Side-chain replacements in a nanobody against a TfoX domain

Target, a TfoX N-terminal domain-containing protein from Rhodospirillales: MLPSSFVGHVLDLLRPLGGVSARRMFGGYGLYKDGLMFALIAEDILYFKADTATEPSFRSAGMHPFTYRRRGRRTPVVMSYWEASPELFDDAEAMARWAARALDAAGRARKSGPTRPKPAPQNF

Starting nanobody: QVQLVESGGGLVQPGGSLRLSCAASGFISLILEMGWYRQAPGKQRELVARFDLDGNADYADSVKGRFTISGDNAKNTVYLQMNSLKPEDTAVYYCNADILLRGGRYLANDYWGQGTQVTVSS

This is the structural model for those sequences.
């Protein structure tokens, strides 16, 4: 496998999901299905979208979130994207299961986006 | 060594339109957020519009419905389409981005352009 084909390799592994595409984005790639970005690729590392519902599963499987520091800040920023472990690249069934979890998390995040506040409660 | 270069500012009559561009260059691993701030004389710099890597856009209330942020991923460029301009929109507009450099050890830096003047007057 050629290093320049990493995005293509990931798309091949995710073919069972159907309708997965990669879009070039500001320095990296976003992986999309049904208009949802569920994964990102930066410097040939694959990260899956997670949320509070799925993060325990990623952690229990030994995966780690994309973490970075901002200049002048003491606390690192922990992104909602978790690095796929290397063994997933040899296990297409597992890769597809983790991608499906990422799609679910992405779907939940779109409904909870900052531009769409929840309705106020009306009942006692 | 990241550079943000703004263009598209100028003088326009009330009700007019302008399109600002901001192009990012350098050894970029990932742009985490990118957008526009503005500063009028004697006022603090304020957010105008900002776009993150998840595709979420956030706008100042004063520009919603009139301004639209968009991007061209192939050119590492973000645009601000400004319609129905008002004298209150007069300011220096600054491009801003949070950027991870290639090989940068997961350290994000905050980058600013030099600013482009927008003047809305009769």
């Amino acid at each position: 496998m050629l290093p320049s084909s990493f995005v293509g390799h990931v798309l091949d592994l995710l073919r069972p999901l159907g309708g997965v595409s990669a879009r070039r984005m500001f320095g990296g790639y976003g992986l999309y299905k049904d208009g949802l970005m569920f994964a990102l690729i930066a410097e040939d590392i694959l990260y899956f979208k997670a949320d509070t519902a799925t993060e325990p599963s990623f952690r229990s499987a030994g995966m780690h979130p994309f973490t970075y520091r901002r200049r002048g800040r003491r606390t690192p920023v922990v992104m909602s994207y978790w690095e796929a472990s290397p063994e997933l690249f040899d296990d297409a069934e597992a890769m597809a299961r983790w991608a499906a979890r990422a799609l679910d998390a992405a779907g939940r995040a779109r409904k909870s986006g900052p531009t769409r506040p929840k309705p106020a409660p009306q009942n006692f | 060594q990241v550079q943000l270069v703004e263009s598209g500012g100028g003088l326009v009559q009330p009700g007019g339109s302008l399109r600002l561009s901001c192009a990012a260059s350098g050894f970029i691993s990932l742009i985490l957020e990118m957008g526009w701030y503005r500063q009028a004389p004697g006022k603090q710099r304020e957010l105008v519009a900002r776009f993150d890597l998840d595709g979420n856009a956030d706008y100042a209330d004063s520009v919603k419905g009139r301004f639209t942020i968009s991007g061209d991923n192939a050119k590492n460029t973000v645009y601000l389409q400004m319609n129905s301009l008002k004298p209150e929109d007069t300011a220096v507009y600054y491009c801003n981005a949070d950027i991870l450099l290639r090989g940068g050890r997961y350290l994000a830096n905050d980058y600013w352009g030099q600013g482009t003047q927008v003047t809305v007057s009769s």

The target's site combines strand residues, including M25, Y47, K49 and Y81, with loops bearing F26, E43, F66 to R71, and M79. Numbering is sequential along each chain, without an antibody scheme. All structures and binding changes here are predictions, not measurements. Each trial modifies the baseline, the best design so far.

Trial 1. Binder L30 (CDR1) touches target F66, L53 (CDR2) touches target M25 and M79, and A108 (CDR3) meets target Y68, R69 and R71. What does L30->R + L53->I + A108->M do?

Result: A large predicted loss, and the baseline stays. No reliable pose emerges, so contacts cannot identify the responsible replacement.

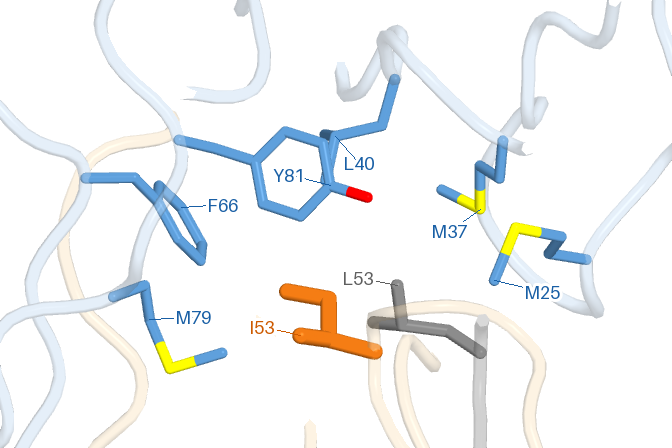
L53->I near target M25, M79 and Y81, with the old side chain gray, the new orange and target residues blue. Here and below, any dashes link polar atoms that lie close in one sampled model; the text follows the consensus of the predictions, so the two can differ.

Trial 2. Binder I31 and Y106 form backbone hydrogen bonds with target F26 and R69, respectively. Binder D54 salt-bridges target K49 and hydrogen-bonds to Y81. How does I31->Y + D54->Y + Y106->T fare?

Result: It is a poorer predicted binder and is dropped. The backbone bonds survive, but Y54 merely rests against target Y81. Losing its polar bonds may outweigh added contacts with target G27 and Y68.

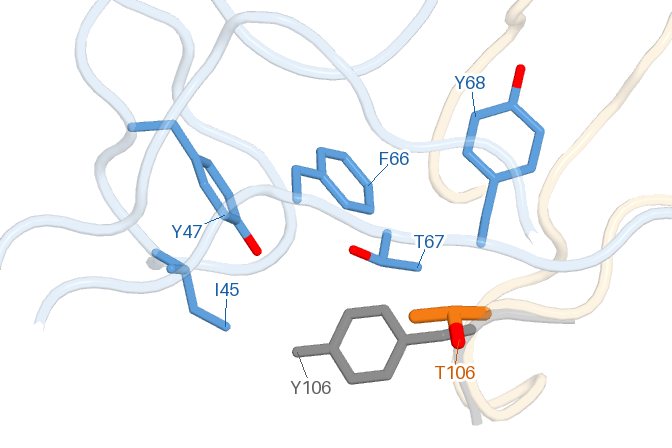
Y106->T near target F66, T67 and Y68.

Trial 3. Binder L32 lies against target Y68 and M79. What follows from L32->F?

Result: Predicted binding is essentially unchanged, so leucine stays. The ring also reaches target F66, while binder L100 loses target Y68, suggesting that packing is only redistributed.

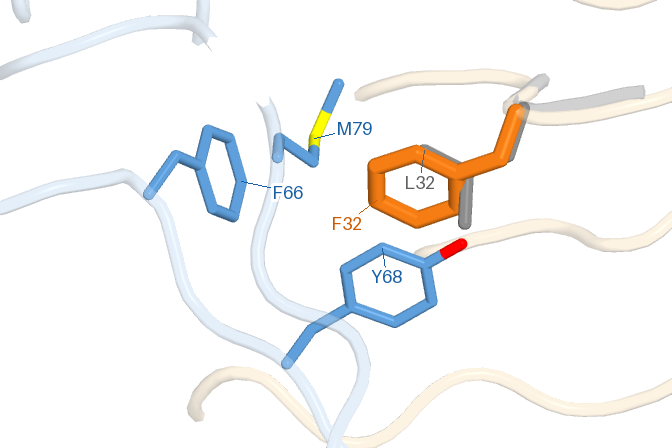
L32->F near target F66, Y68 and M79.

Trial 4. Binder L30 rests against target F66. What is the effect of L30->P?

Result: Predicted affinity decreases, and leucine is retained. Proline touches target A42 instead, and the pose moves. Its short, rigid ring probably cannot supply leucine's hydrophobic reach.

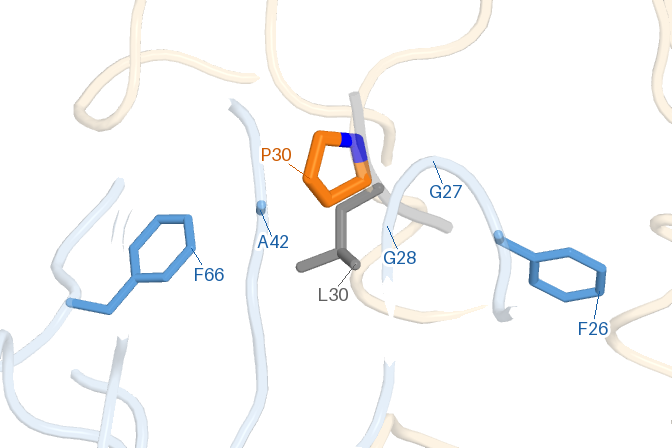
L30->P near target A42 and F66.

Trial 5. Binder L32 sits against target Y68 and M79. What about L32->D?

Result: This is expected to hurt greatly and is discarded. There is no dependable pose, but burying a carboxylate against aromatic and methionine side chains is plausibly costly.

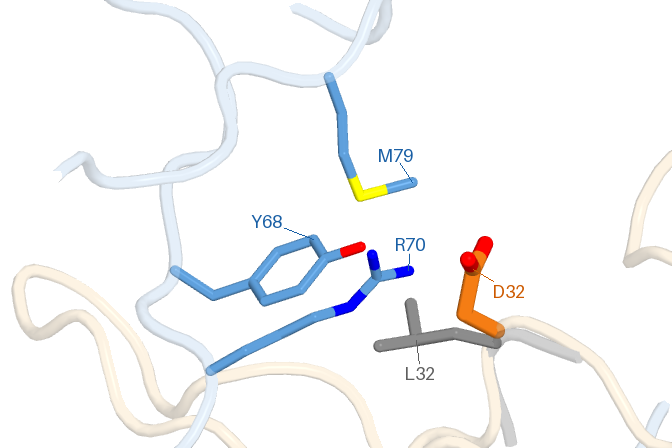
L32->D overlaid on the earlier design's pose, near target Y68, R70 and M79.

Trial 6. Binder D54, in CDR2, bonds with target K49 and Y81. How does D54->E compare?

Result: Predicted binding is improved, making this the baseline. Glutamate keeps the same salt bridge and hydrogen bond, so contacts alone do not explain the gain. Its extra methylene may allow more comfortable geometry.

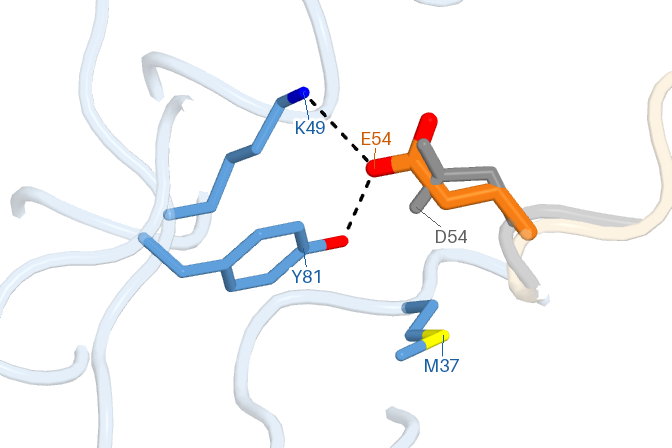
D54->E near target M37, K49 and Y81.

Trial 7. Binder N56 and D110 graze target R116 and F124, respectively, while binder L107 contacts target R69 and R71. What comes of N56->F + L107->M + D110->Q?

Result: Predicted affinity holds about level, and none is adopted. F56 meets target R116 and P119, M107 adds target R70, and Q110 has no lasting partner. Binder D98 loses its salt bridge to R70, possibly offsetting the extra packing.

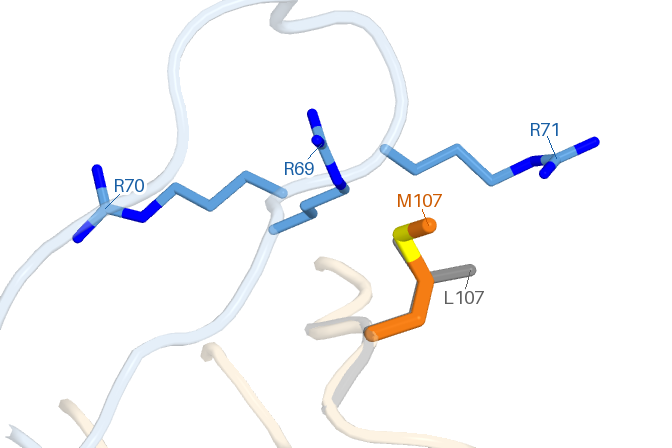
L107->M near target R69, R70 and R71.

Trial 8. Binder R102, in CDR3, only brushes target E43. What happens with R102->K?

Result: Predicted binding is about the same, so arginine remains. Although the pose moves, lysine keeps the charge and the marginal contact, suggesting that little depends on this choice.

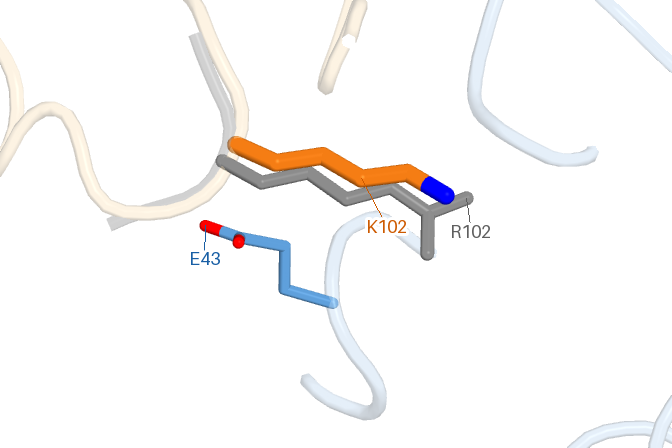
R102->K near target E43.

Trial 9. Binder L53 now touches target M25. What does L53->Y do?

Result: There is no clear predicted change, and the baseline stands. Tyrosine additionally reaches target M37, L40, M79 and Y81. The ring appears to fit, but broader contact need not mean better predicted binding.

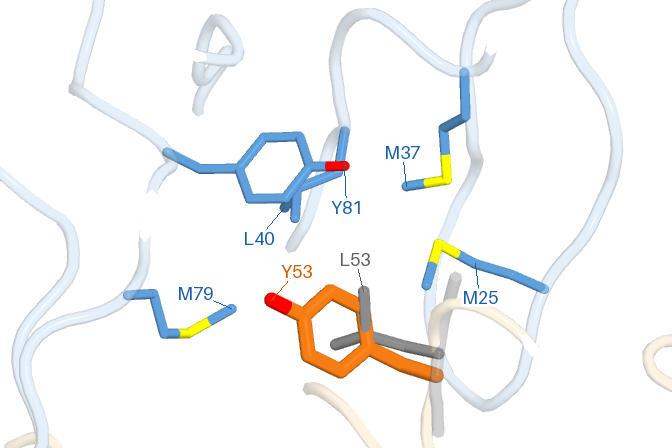
L53->Y near target M25, M37, L40, M79 and Y81.

Trial 10. Binder F51, in CDR2, lies against target F26. How does F51->M fare?

Result: It is a comparable predicted binder and is not kept. Methionine still meets F26, so a flexible hydrophobic chain seems able to substitute for the ring.

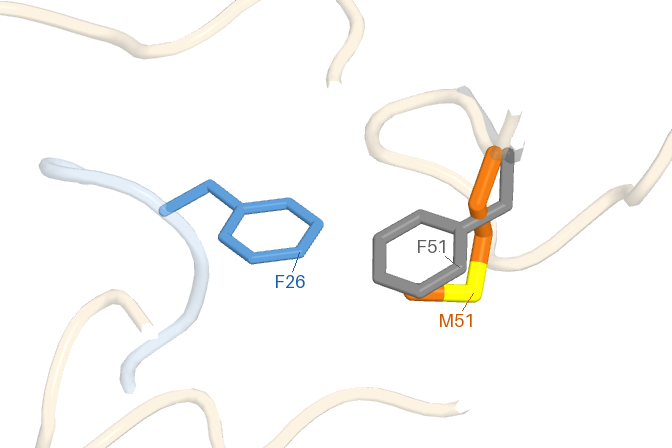
F51->M near target F26.

Trial 11. In CDR3, binder D98 salt-bridges target R70, and binder Y106 bonds to target R69 backbone to backbone. What follows from D98->L + Y106->R?

Result: A predicted gain, and both enter the baseline. R106 keeps the backbone bond, lies along target F66 and Y68, and hydrogen-bonds to target Y47 and the T67 backbone. In a shifted pose, L98 rests against R70 while binder D110 takes over the salt bridge. Arginine's long chain and polar tip may suit this aromatic surface, though neither replacement is tested alone.

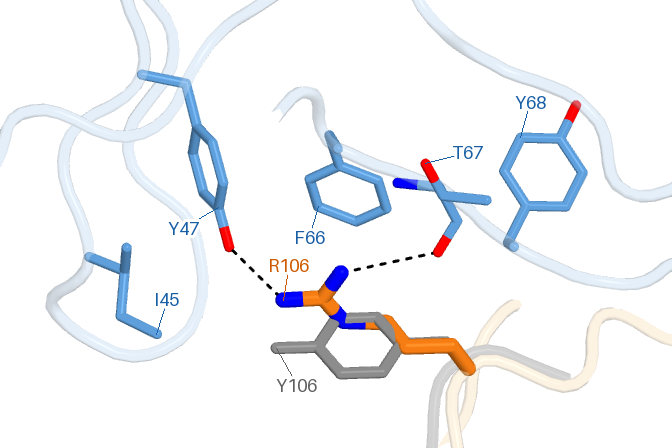
Y106->R near target Y47, F66, T67 and Y68.

Trial 12. Binder F51 now touches target F124, binder G55 skims target P119 and F124, and binder N109 hydrogen-bonds to target R71. What does F51->W + G55->E + N109->D bring?

Result: Predicted affinity increases, and all three are carried forward. The pose adjusts, W51 meets target F26, D109 salt-bridges R71, and E55 finds no stable partner. Aromatic packing and charge pairing could each contribute, but their shares are unknown.

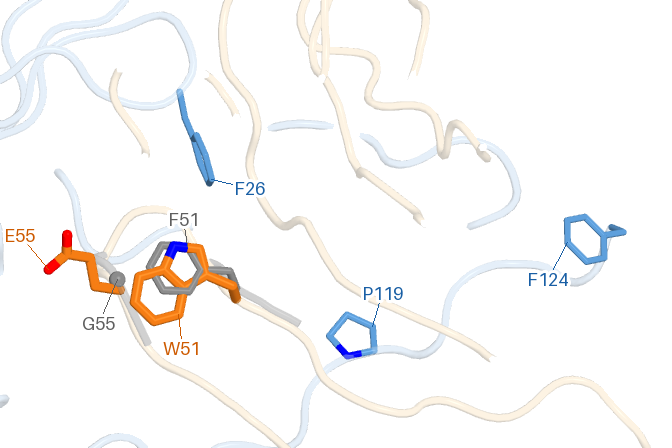
F51->W + G55->E near target F26, P119 and F124.

Trial 13. Binder I31 touches target F26 and bonds to its backbone, L32 contacts target Y68 and M79, and D110 salt-bridges target R70. How does I31->V + L32->S + D110->E compare?

Result: Predicted binding is reduced, and the baseline holds. As the pose moves, V31 loses the backbone bond, S32 hydrogen-bonds to Y68 but leaves M79, and E110 loses the salt bridge. Binder W51 also parts from F26. Any of these losses could matter.

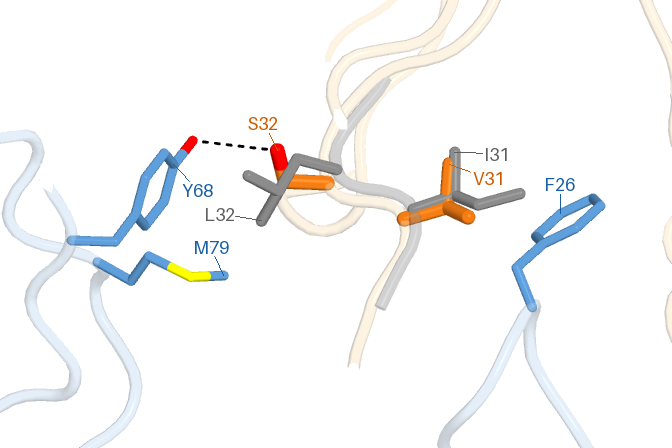
L32->S + I31->V near target F26, Y68 and M79.

Trial 14. Binder I28 lightly contacts target F26 and G27, and binder L98 rests against target R70. What about I28->L + L98->I?

Result: The pair is expected to hurt and is dropped. I98 still meets R70, but L28 has no consistent contact, and binder S29 loses its hydrogen bond to target E43 in a shifted pose. Altered branching may unsettle either loop.

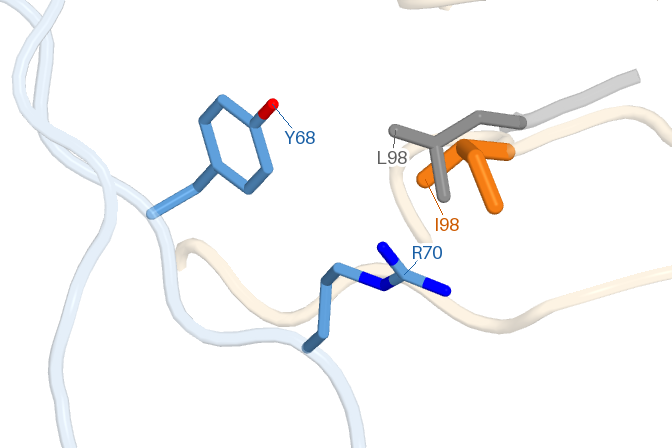
L98->I near target Y68 and R70.

Trial 15. Binder L98 lies against target R70. What is the effect of L98->F?

Result: This is a poorer predicted binder, so leucine stays. Phenylalanine keeps R70 and adds target Y68. The contacts do not explain the loss, though leucine's shape may fit better.

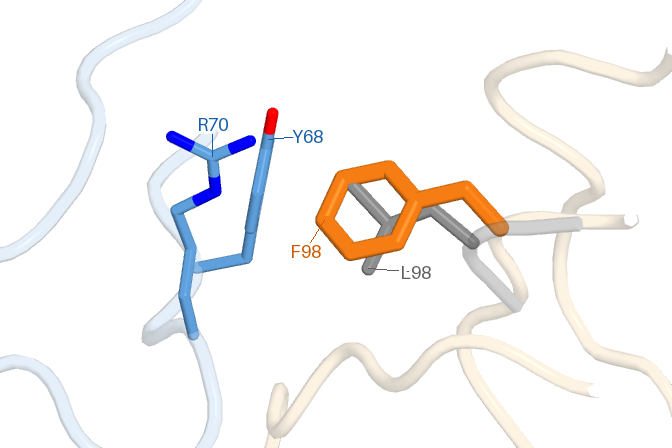
L98->F near target Y68 and R70.

The best design comes from trial 12 and carries F51->W + D54->E + G55->E + D98->L + Y106->R + N109->D. It is a far better predicted binder than the start, with a confidently modelled interface.

Final nanobody: QVQLVESGGGLVQPGGSLRLSCAASGFISLILEMGWYRQAPGKQRELVARWDLEENADYADSVKGRFTISGDNAKNTVYLQMNSLKPEDTAVYYCNALILLRGGRRLADDYWGQGTQVTVSS

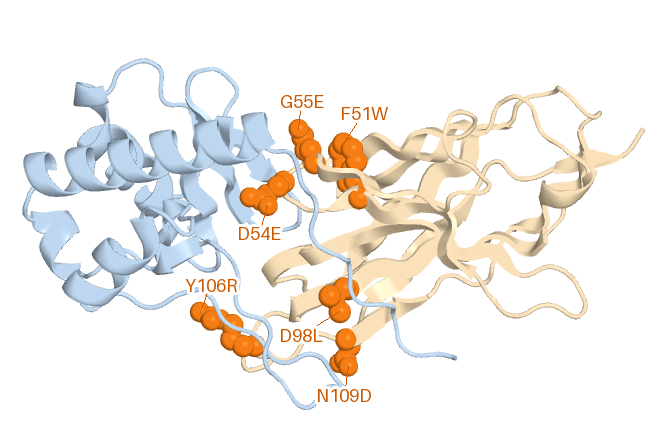
The final complex, with the target pale blue, the binder pale orange and side chains that differ from the start as orange spheres.

The predictions favor hydrophobic binder residues against the target's nonpolar surface: leucines at 30, 32 and 100 around F66, Y68 and M79, with I31 and W51 against F26. Rings at binder 32 and 53 are tolerated without predicted benefit.

They also favor acids facing the target's basic residues. Binder E54, opposite K49 and Y81, is the only isolated predicted gain. Binder D109 and D110 pair with R71 and R70, while R106 reaches Y47 and L98 rests against R70, although the gains here come from combined replacements. The best model also retains backbone bonds from binder 31 to target F26, and from binder 106 and 108 to target R69 and R71.

The predictions argue against aspartate at binder 32, proline at 30 and phenylalanine at 98, and less certainly against giving up the acid at 54. Extra contact alone is no reason to choose a bigger side chain.